The binder covers a surface of the bacterial ribosome maturation factor RimP where a helix lies beside an exposed β-strand, with loops at either end. The helix presents both nonpolar and charged side chains, while the strand offers backbone groups for hydrogen bonding.

Target: MALPPELERIVLDVIKERGCRLYHAELKGNRLEVYIEKQGGASVGDCEAVSRNLSLNLKTARDEWRDIMLDISTPGIERRLYSTEHYRSALGQNVEIRGKGKEEMFEGSLKEVDEDGILIESHTGVGRRISYNEILSAQVKLTTEELFKRR

Starting binder, 64 residues: MPEEVILKIRVGGREYEVPVLAESYEEALKKLREIAEEALKLNIEFTIAFPFEGQEIVTHFPPR

In silico complex, binder last:
Amino acid sequence: MALPPELERIVLDVIKERGCRLYHAELKGNRLEVYIEKQGGASVGDCEAVSRNLSLNLKTARDEWRDIMLDISTPGIERRLYSTEHYRSALGQNVEIRGKGKEEMFEGSLKEVDEDGILIESHTGVGRRISYNEILSAQVKLTTEELFKRR
Amino acid sequence: MPEEVILKIRVGGREYEVPVLAESYEEALKKLREIAEEALKLNIEFTIAFPFEGQEIVTHFPPR
Repeated sequence: MALPPELERIVLDVIKERGCRLYHAELKGNRLEVYIEKQGGASVGDCEAVSRNLSLNLKTARDEWRDIMLDISTPGIERRLYSTEHYRSALGQNVEIRGKGKEEMFEGSLKEVDEDGILIESHTGVGRRISYNEILSAQVKLTTEELFKRR
Repeated sequence: MPEEVILKIRVGGREYEVPVLAESYEEALKKLREIAEEALKLNIEFTIAFPFEGQEIVTHFPPR
């Protein structure tokens, strides 16, 4: 879900002051989930500072946000993909796509990212074009071979 | 006078409470930060939780 504009502005301001970038944020009930990144990797100190500063700013901004729960994280190597920029960053990587149809799941190497959708290729070489409108969620899902190479 | 701060660390689906005796809350957080940074270097998935202003703040670090 999109954040209320005032909440999003506060999140962005706090993150930018720490020298970080917003990867993704969403409000799930009373839980504000924020994913941050930083050139060279966000540190524990970065996440801690953002968490404390965001907590203080929210408490002074509105009474309804005084008790909001904060969950600050980094995206990780098997990150979820939310925007065209995220999909482009995952070109060439194996991805898992959950479609909006019941139990609809696709997996393959991400070959193309267009304005309207993506092209993935299964391990057997079968291509599939998926429109963004058909995607419920997307995630980088490294294969066993890809994970092994990182060692 | 030293203070005791209870910090929570979750690794491998288990939660550990780590009492940290320090001269201040900020010093206790610094010790937590140092431990967590070592876990981050090892690329171990972990979660830390610490008290702040009457609430619990949670931070997740998936493998990089």

At the outset, the binder's fourth strand pairs with the target's through I72 and T74. Binder F61 rests against target V44, C47 and T74, and binder F52 against target R52, S55 and L56. The binder's helix faces target V44, E48 and R52. All structures and binding effects described here come from a prediction model, not from laboratory measurement. Mutations are always in the binder, and each candidate is made from, and compared with, the best design so far, the incumbent.

The first candidate, E37→D, is a poorer predicted binder. The glutamate, on the binder's helix, lies against target V44 and hydrogen-bonds to its backbone. Aspartate keeps the charge but may lack the reach, although the model finds no reliable placement from which to confirm this.

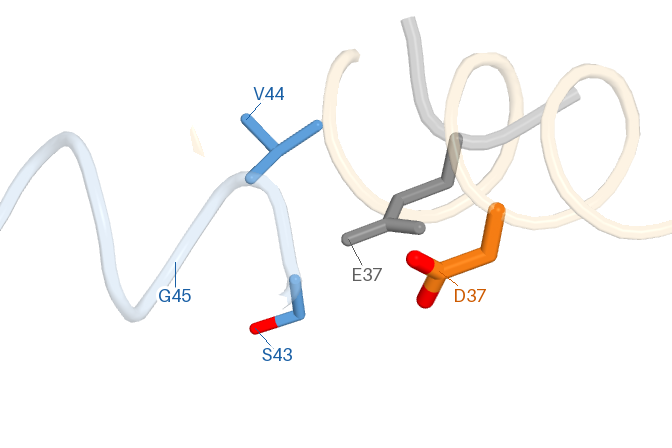
E37→D near target S43, V44 and G45, with the old side chain gray, the new one orange and target residues blue. Here and below, any dashes link polar atoms that lie close in one sampled model; the description keeps to bonds found in a majority of the models.

Together, P51→R, I57→T and T59→L are predicted to strengthen binding greatly. On the pairing strand, leucine 59 keeps threonine's contacts with target C47 and I72 and adds E48, plausibly filling the space between helix and strand more fully. Residue 57 moves from target S51 to L70, while residue 51 makes no lasting contact in either form. The credit cannot be divided, and all three mutations pass into the new incumbent.

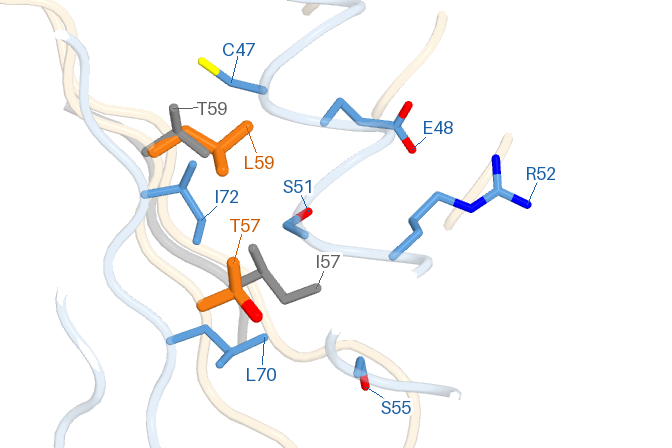
T59→L and I57→T among target C47, E48, S51, L70 and I72.

F61→I gives a much poorer predicted binder. Where the ring sits against target V44, C47 and T74, isoleucine only grazes them, and binder F52 also loses its hold on target S55 and L56. In this design, the smaller side chain seems to loosen the fit well beyond its own site.

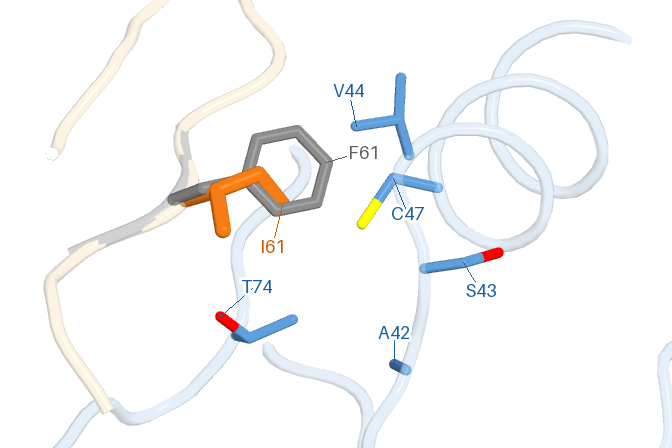
F61→I beside target V44, C47 and T74.

With Q55→D, binding is predicted to weaken sharply. Glutamine, on the pairing strand, hydrogen-bonds to target S55 and the backbone of I68, and lies against K59 and R66. Aspartate is shorter and has no side-chain hydrogen to donate, which may outweigh any attraction to those basic neighbors. No dependable complex emerges.

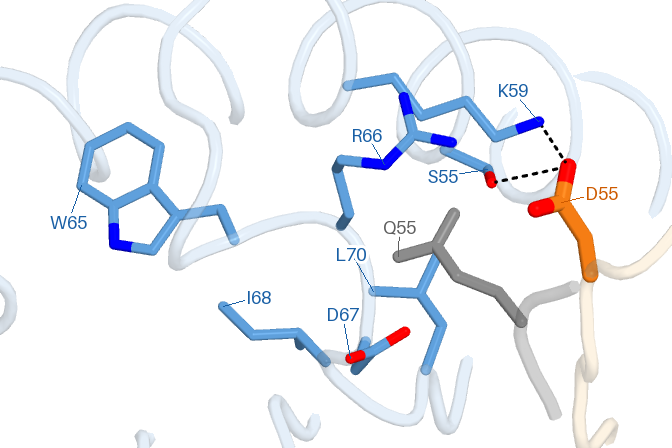
Q55→D near target S55, K59, R66 and I68.

The candidate carrying P19→R, L40→Q and P62→K is a far better predicted binder. In the binder's helix, leucine's contact with target S43 gives way to hydrogen bonds from glutamine to the backbone of A42 and V44. Lysine 62, in the tail, bonds through its backbone to target T74 and rests on P75; unlike proline, it has a backbone NH to offer. Residue 19 stays off the interface. Binder Y25 also gains a hydrogen bond to target E48, as binder R33 loses its salt bridge there. The three mutations, with their separate shares unknown, are carried forward.

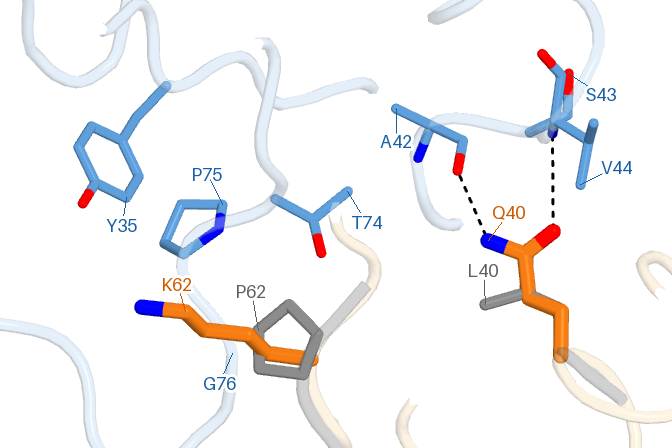
P62→K and L40→Q with target A42, S43, V44, T74 and P75.

The reversion T57→I leaves predicted binding essentially unchanged. Isoleucine keeps the contact with target L70 and adds S51, but binder Q40 and Q55 each give up a hydrogen bond while other contacts form at target K59. Either β-branched residue appears to serve on this strand, and the incumbent keeps threonine.

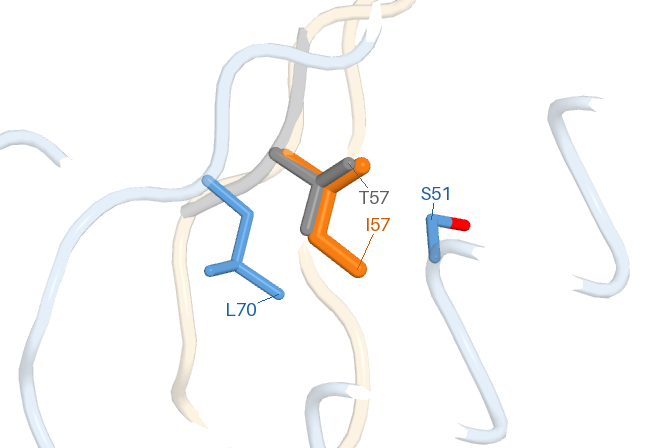
T57→I beside target S51 and L70.

L59→Y is predicted to weaken binding. Tyrosine touches everything leucine does, reaches target V44 and hydrogen-bonds to S51, yet binder Y25 loses its grip on target E48. The larger ring may disturb the arrangement around that glutamate, at a cost its own new contacts do not repay.

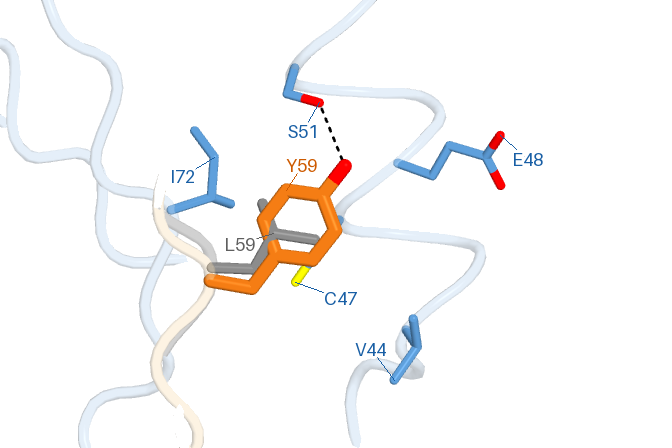
L59→Y among target V44, C47, E48, S51 and I72.

F61→I, now made in the current incumbent, is about as good a predicted binder as its parent. Of the ring's partners, target S43, V44, C47 and T74, isoleucine retains only V44. This time, however, binder F52 stays in place, and binder R33 regains its salt bridge to target E48. The mutations adopted since the earlier attempt may make the interface less dependent on the ring. Phenylalanine stays.

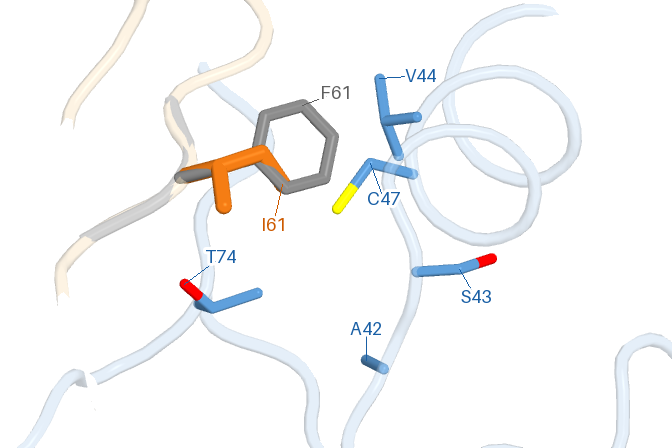
F61→I with target S43, V44, C47 and T74.

Combining F52→W, E56→D and F61→M yields a poorer predicted binder. Methionine preserves the partners of the ring at 61, and aspartate keeps the backbone pairing with target L70. Tryptophan, however, gives up phenylalanine's seat on target R52, S55 and L56 and merely brushes K59. An oversized ring at 52 is the likeliest cause, though it is not tested alone.

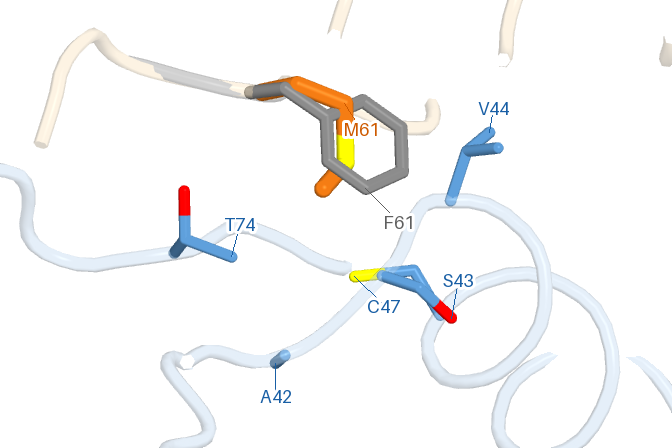
F61→M beside target S43, V44, C47 and T74.

Binding is also predicted to weaken with E26→K, E56→D and F61→Y. Neither residue at 26 engages the target steadily, and the pairing at 56 persists. Tyrosine 61 makes only glancing contact with target A42 and T74, perhaps because its hydroxyl is unwelcome in the site phenylalanine fills. Binder Y25 also lets go of target E48, and binder F52 of target R52.

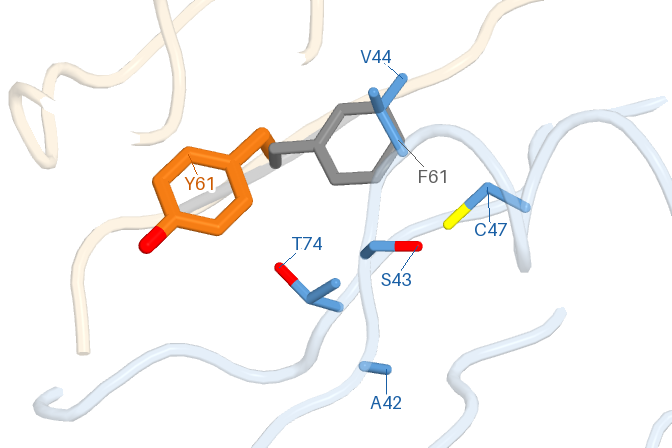
F61→Y near target A42, V44, C47 and T74.

R33→Q, V58→R and P63→L make a far poorer predicted binder, one the model cannot place with confidence. R33 hardly meets the target in the incumbent, but V58 pairs its backbone with target L70 and I72, and P63 with I77. Replacing a strand-favoring valine or a rigid proline could unsettle that pairing, though the cause remains unresolved.

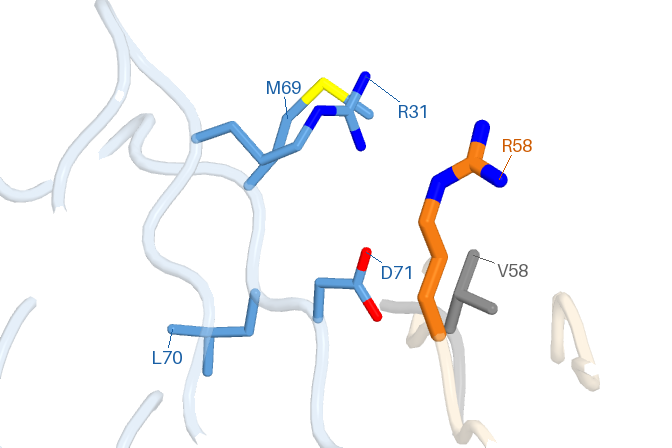
V58→R near target R31, M69, L70 and D71.

R64→M makes no appreciable difference to predicted binding. The terminal residue loses its hydrogen bond to the backbone of target G40 but keeps the one from its own backbone to R150. The arginine side chain thus seems to contribute little, and the incumbent stands.

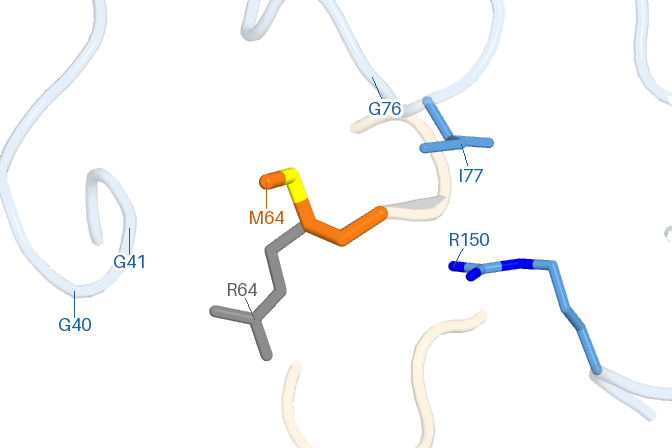
R64→M near target G40, I77 and R150.

A36→L produces a poorer predicted binder. Alanine, on the binder's helix, scarcely reaches target V44, whereas leucine presses against it. Meanwhile, the hydrogen bonds from binder Y25 to target E48 and from binder Q40 to the V44 backbone disappear. The added bulk may hold the two helices apart.

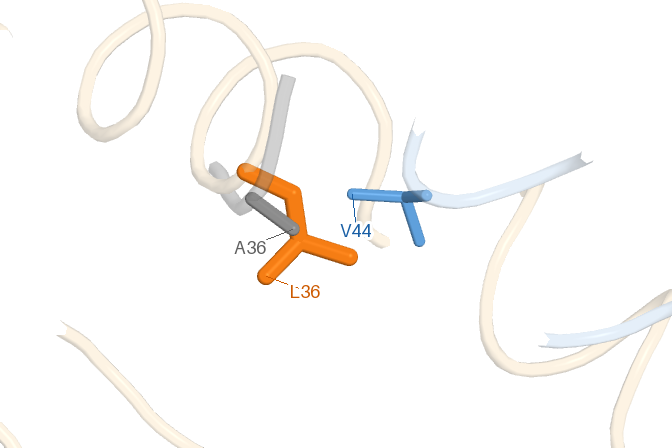
A36→L facing target V44.

The set Q40→I, V58→I and K62→T is predicted to weaken binding. Isoleucine 58 maintains the strand pairing and adds contact with target M69, and threonine 62 trades contact with P75 for extra hydrogen bonds at T74 and G76. Isoleucine 40, however, cannot replace glutamine's bonds to the backbone of target A42 and V44. That loss plausibly outweighs the gains.

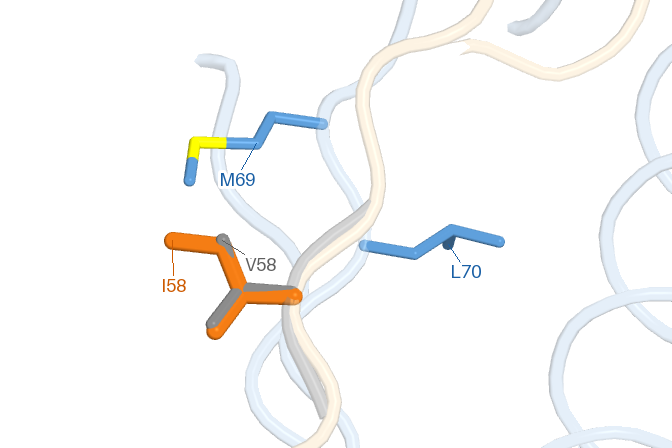
V58→I beside target M69 and L70.

A much poorer predicted binder results from E37→A, E56→Q and P63→V. In the incumbent, these positions touch target V44 and pair with the backbone of L70 and I77, respectively. The candidate has no trustworthy modelled arrangement, so contacts cannot explain the loss. It is the second large setback to involve replacing P63, each time alongside other mutations.

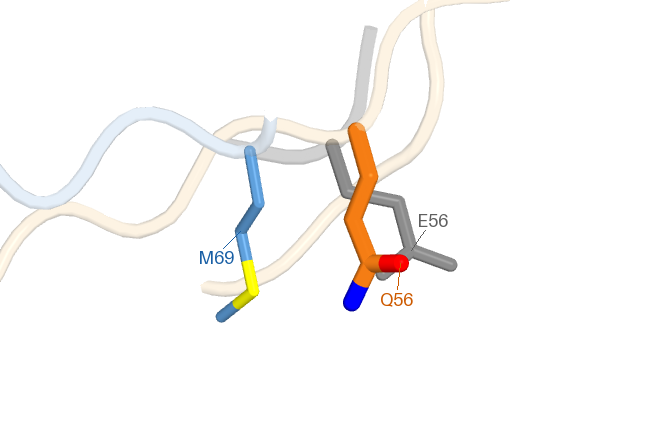
E56→Q next to target M69.

E26→R is predicted to strengthen binding. The glutamate, early in the binder's helix, has no steady partner in the incumbent. Arginine forms a salt bridge with target E48 and lies against target R52, despite their like charges, while binder E37 and Q40 lose contacts at target V44. Lysine made no such bridge in its multiply mutated candidate, so the reach and flat guanidinium group of arginine may matter as well as its charge. This candidate becomes the incumbent.

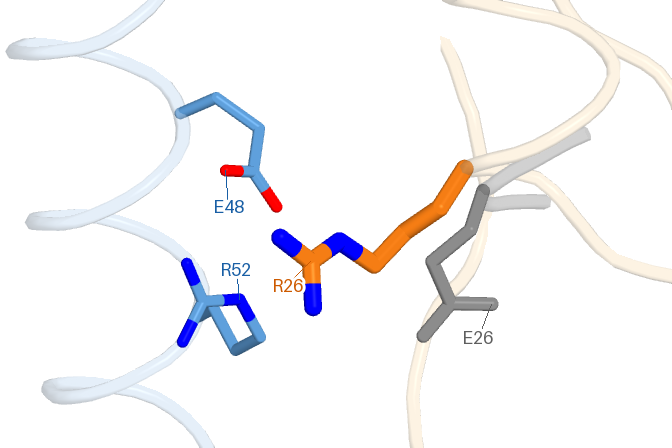
E26→R with target E48 and R52.

E53→L, F61→Y and P63→V are together predicted to weaken binding severely. The binder shifts on the target: loop residue 53 loses its salt bridge to K59, residue 61 leaves its site for M69, and residue 63 no longer pairs with I77. The bridge from binder R26 to target E48 also breaks. With the whole interface displaced, no single mutation can be blamed.

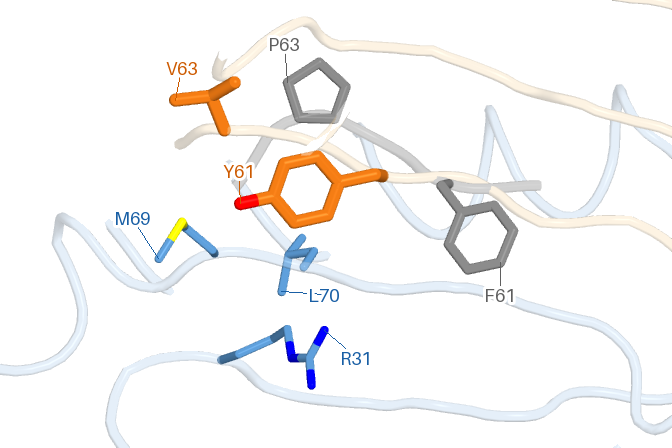
F61→Y and P63→V near target R31, M69 and L70, with the old binder laid onto the new pose.

Y25→F is a far poorer predicted binder. Tyrosine both rests on target E48 and hydrogen-bonds to it, while phenylalanine, lacking only the hydroxyl, makes no lasting contact. The salt bridge from neighboring binder R26 goes too, and a replacement from binder R33 does not compensate. The hydroxyl appears to organize this part of the interface.

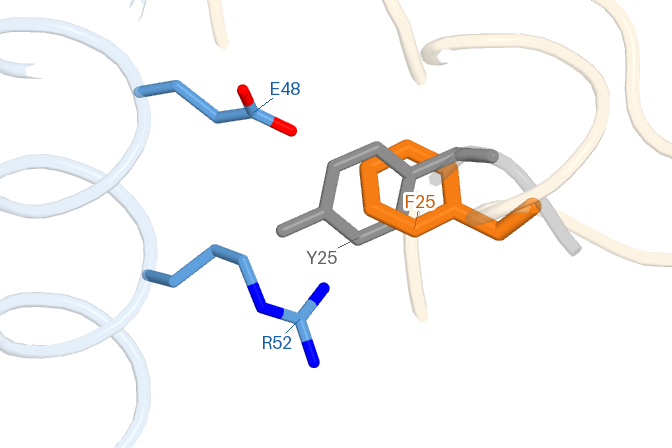
Y25→F near target E48 and R52.

With A36→V, E56→A and K62→F, a large weakening of binding is predicted. The binder adopts a different orientation, in which residue 56 pairs with target T74 instead of L70, and residue 62 leaves T74 and P75 for S55, D67, I68 and L70. Valine 36 has no steady partner. The original strand pairing is lost, though which mutation drives this is unclear.

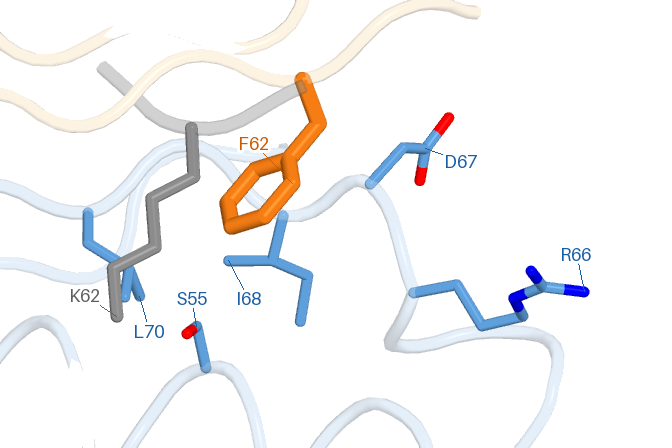
K62→F near target S55, D67, I68 and L70, with the old binder laid onto the new pose.

The best design overall is the incumbent established by E26→R, which also carries P19→R, L40→Q, P51→R, I57→T, T59→L and P62→K. It is a far better predicted binder than the starting design, and its interface is modelled with confidence.

Final binder: MPEEVILKIRVGGREYEVRVLAESYREALKKLREIAEEAQKLNIEFTIAFRFEGQETVLHFKPR

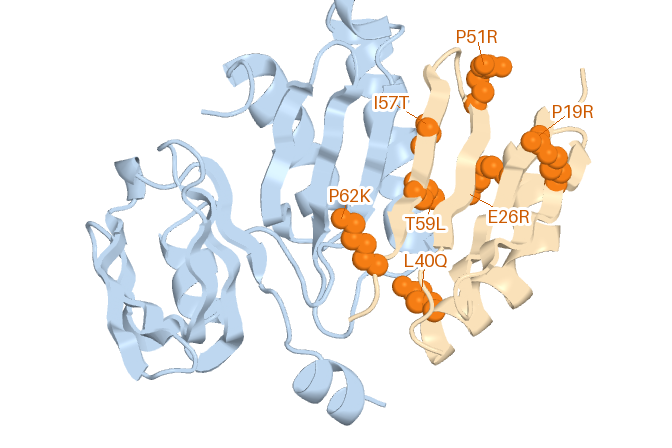
The final complex, with the target pale blue, the binder pale orange and side chains that differ from the start as orange spheres.

The predictions favor a binder whose residues 56 to 63 run along the backbone of target L70, I72, T74 and I77, with side chains fitted to the neighboring helix. Leucine suits position 59 better than tyrosine, and either threonine or isoleucine serves at 57. Phenylalanine is the safest choice at 61, although isoleucine is tolerated in one improved design. At 52, phenylalanine covers target R52, S55 and L56. The side chain at 64 appears to matter little.

Polar side chains secure the edges. The clearest preferences are for tyrosine at 25 and arginine at 26, both engaging target E48, and for glutamine over aspartate at 55, near target S55 and the I68 backbone. Glutamine at 40, lysine at 62 and proline at 63 are also favored, on the weaker evidence of combined mutations. The changes to avoid are removing the hydroxyl at 25, shortening the side chain at 37, and adding bulk at 36 or 59, where a closer contact for one residue comes with the loss of hydrogen bonds nearby.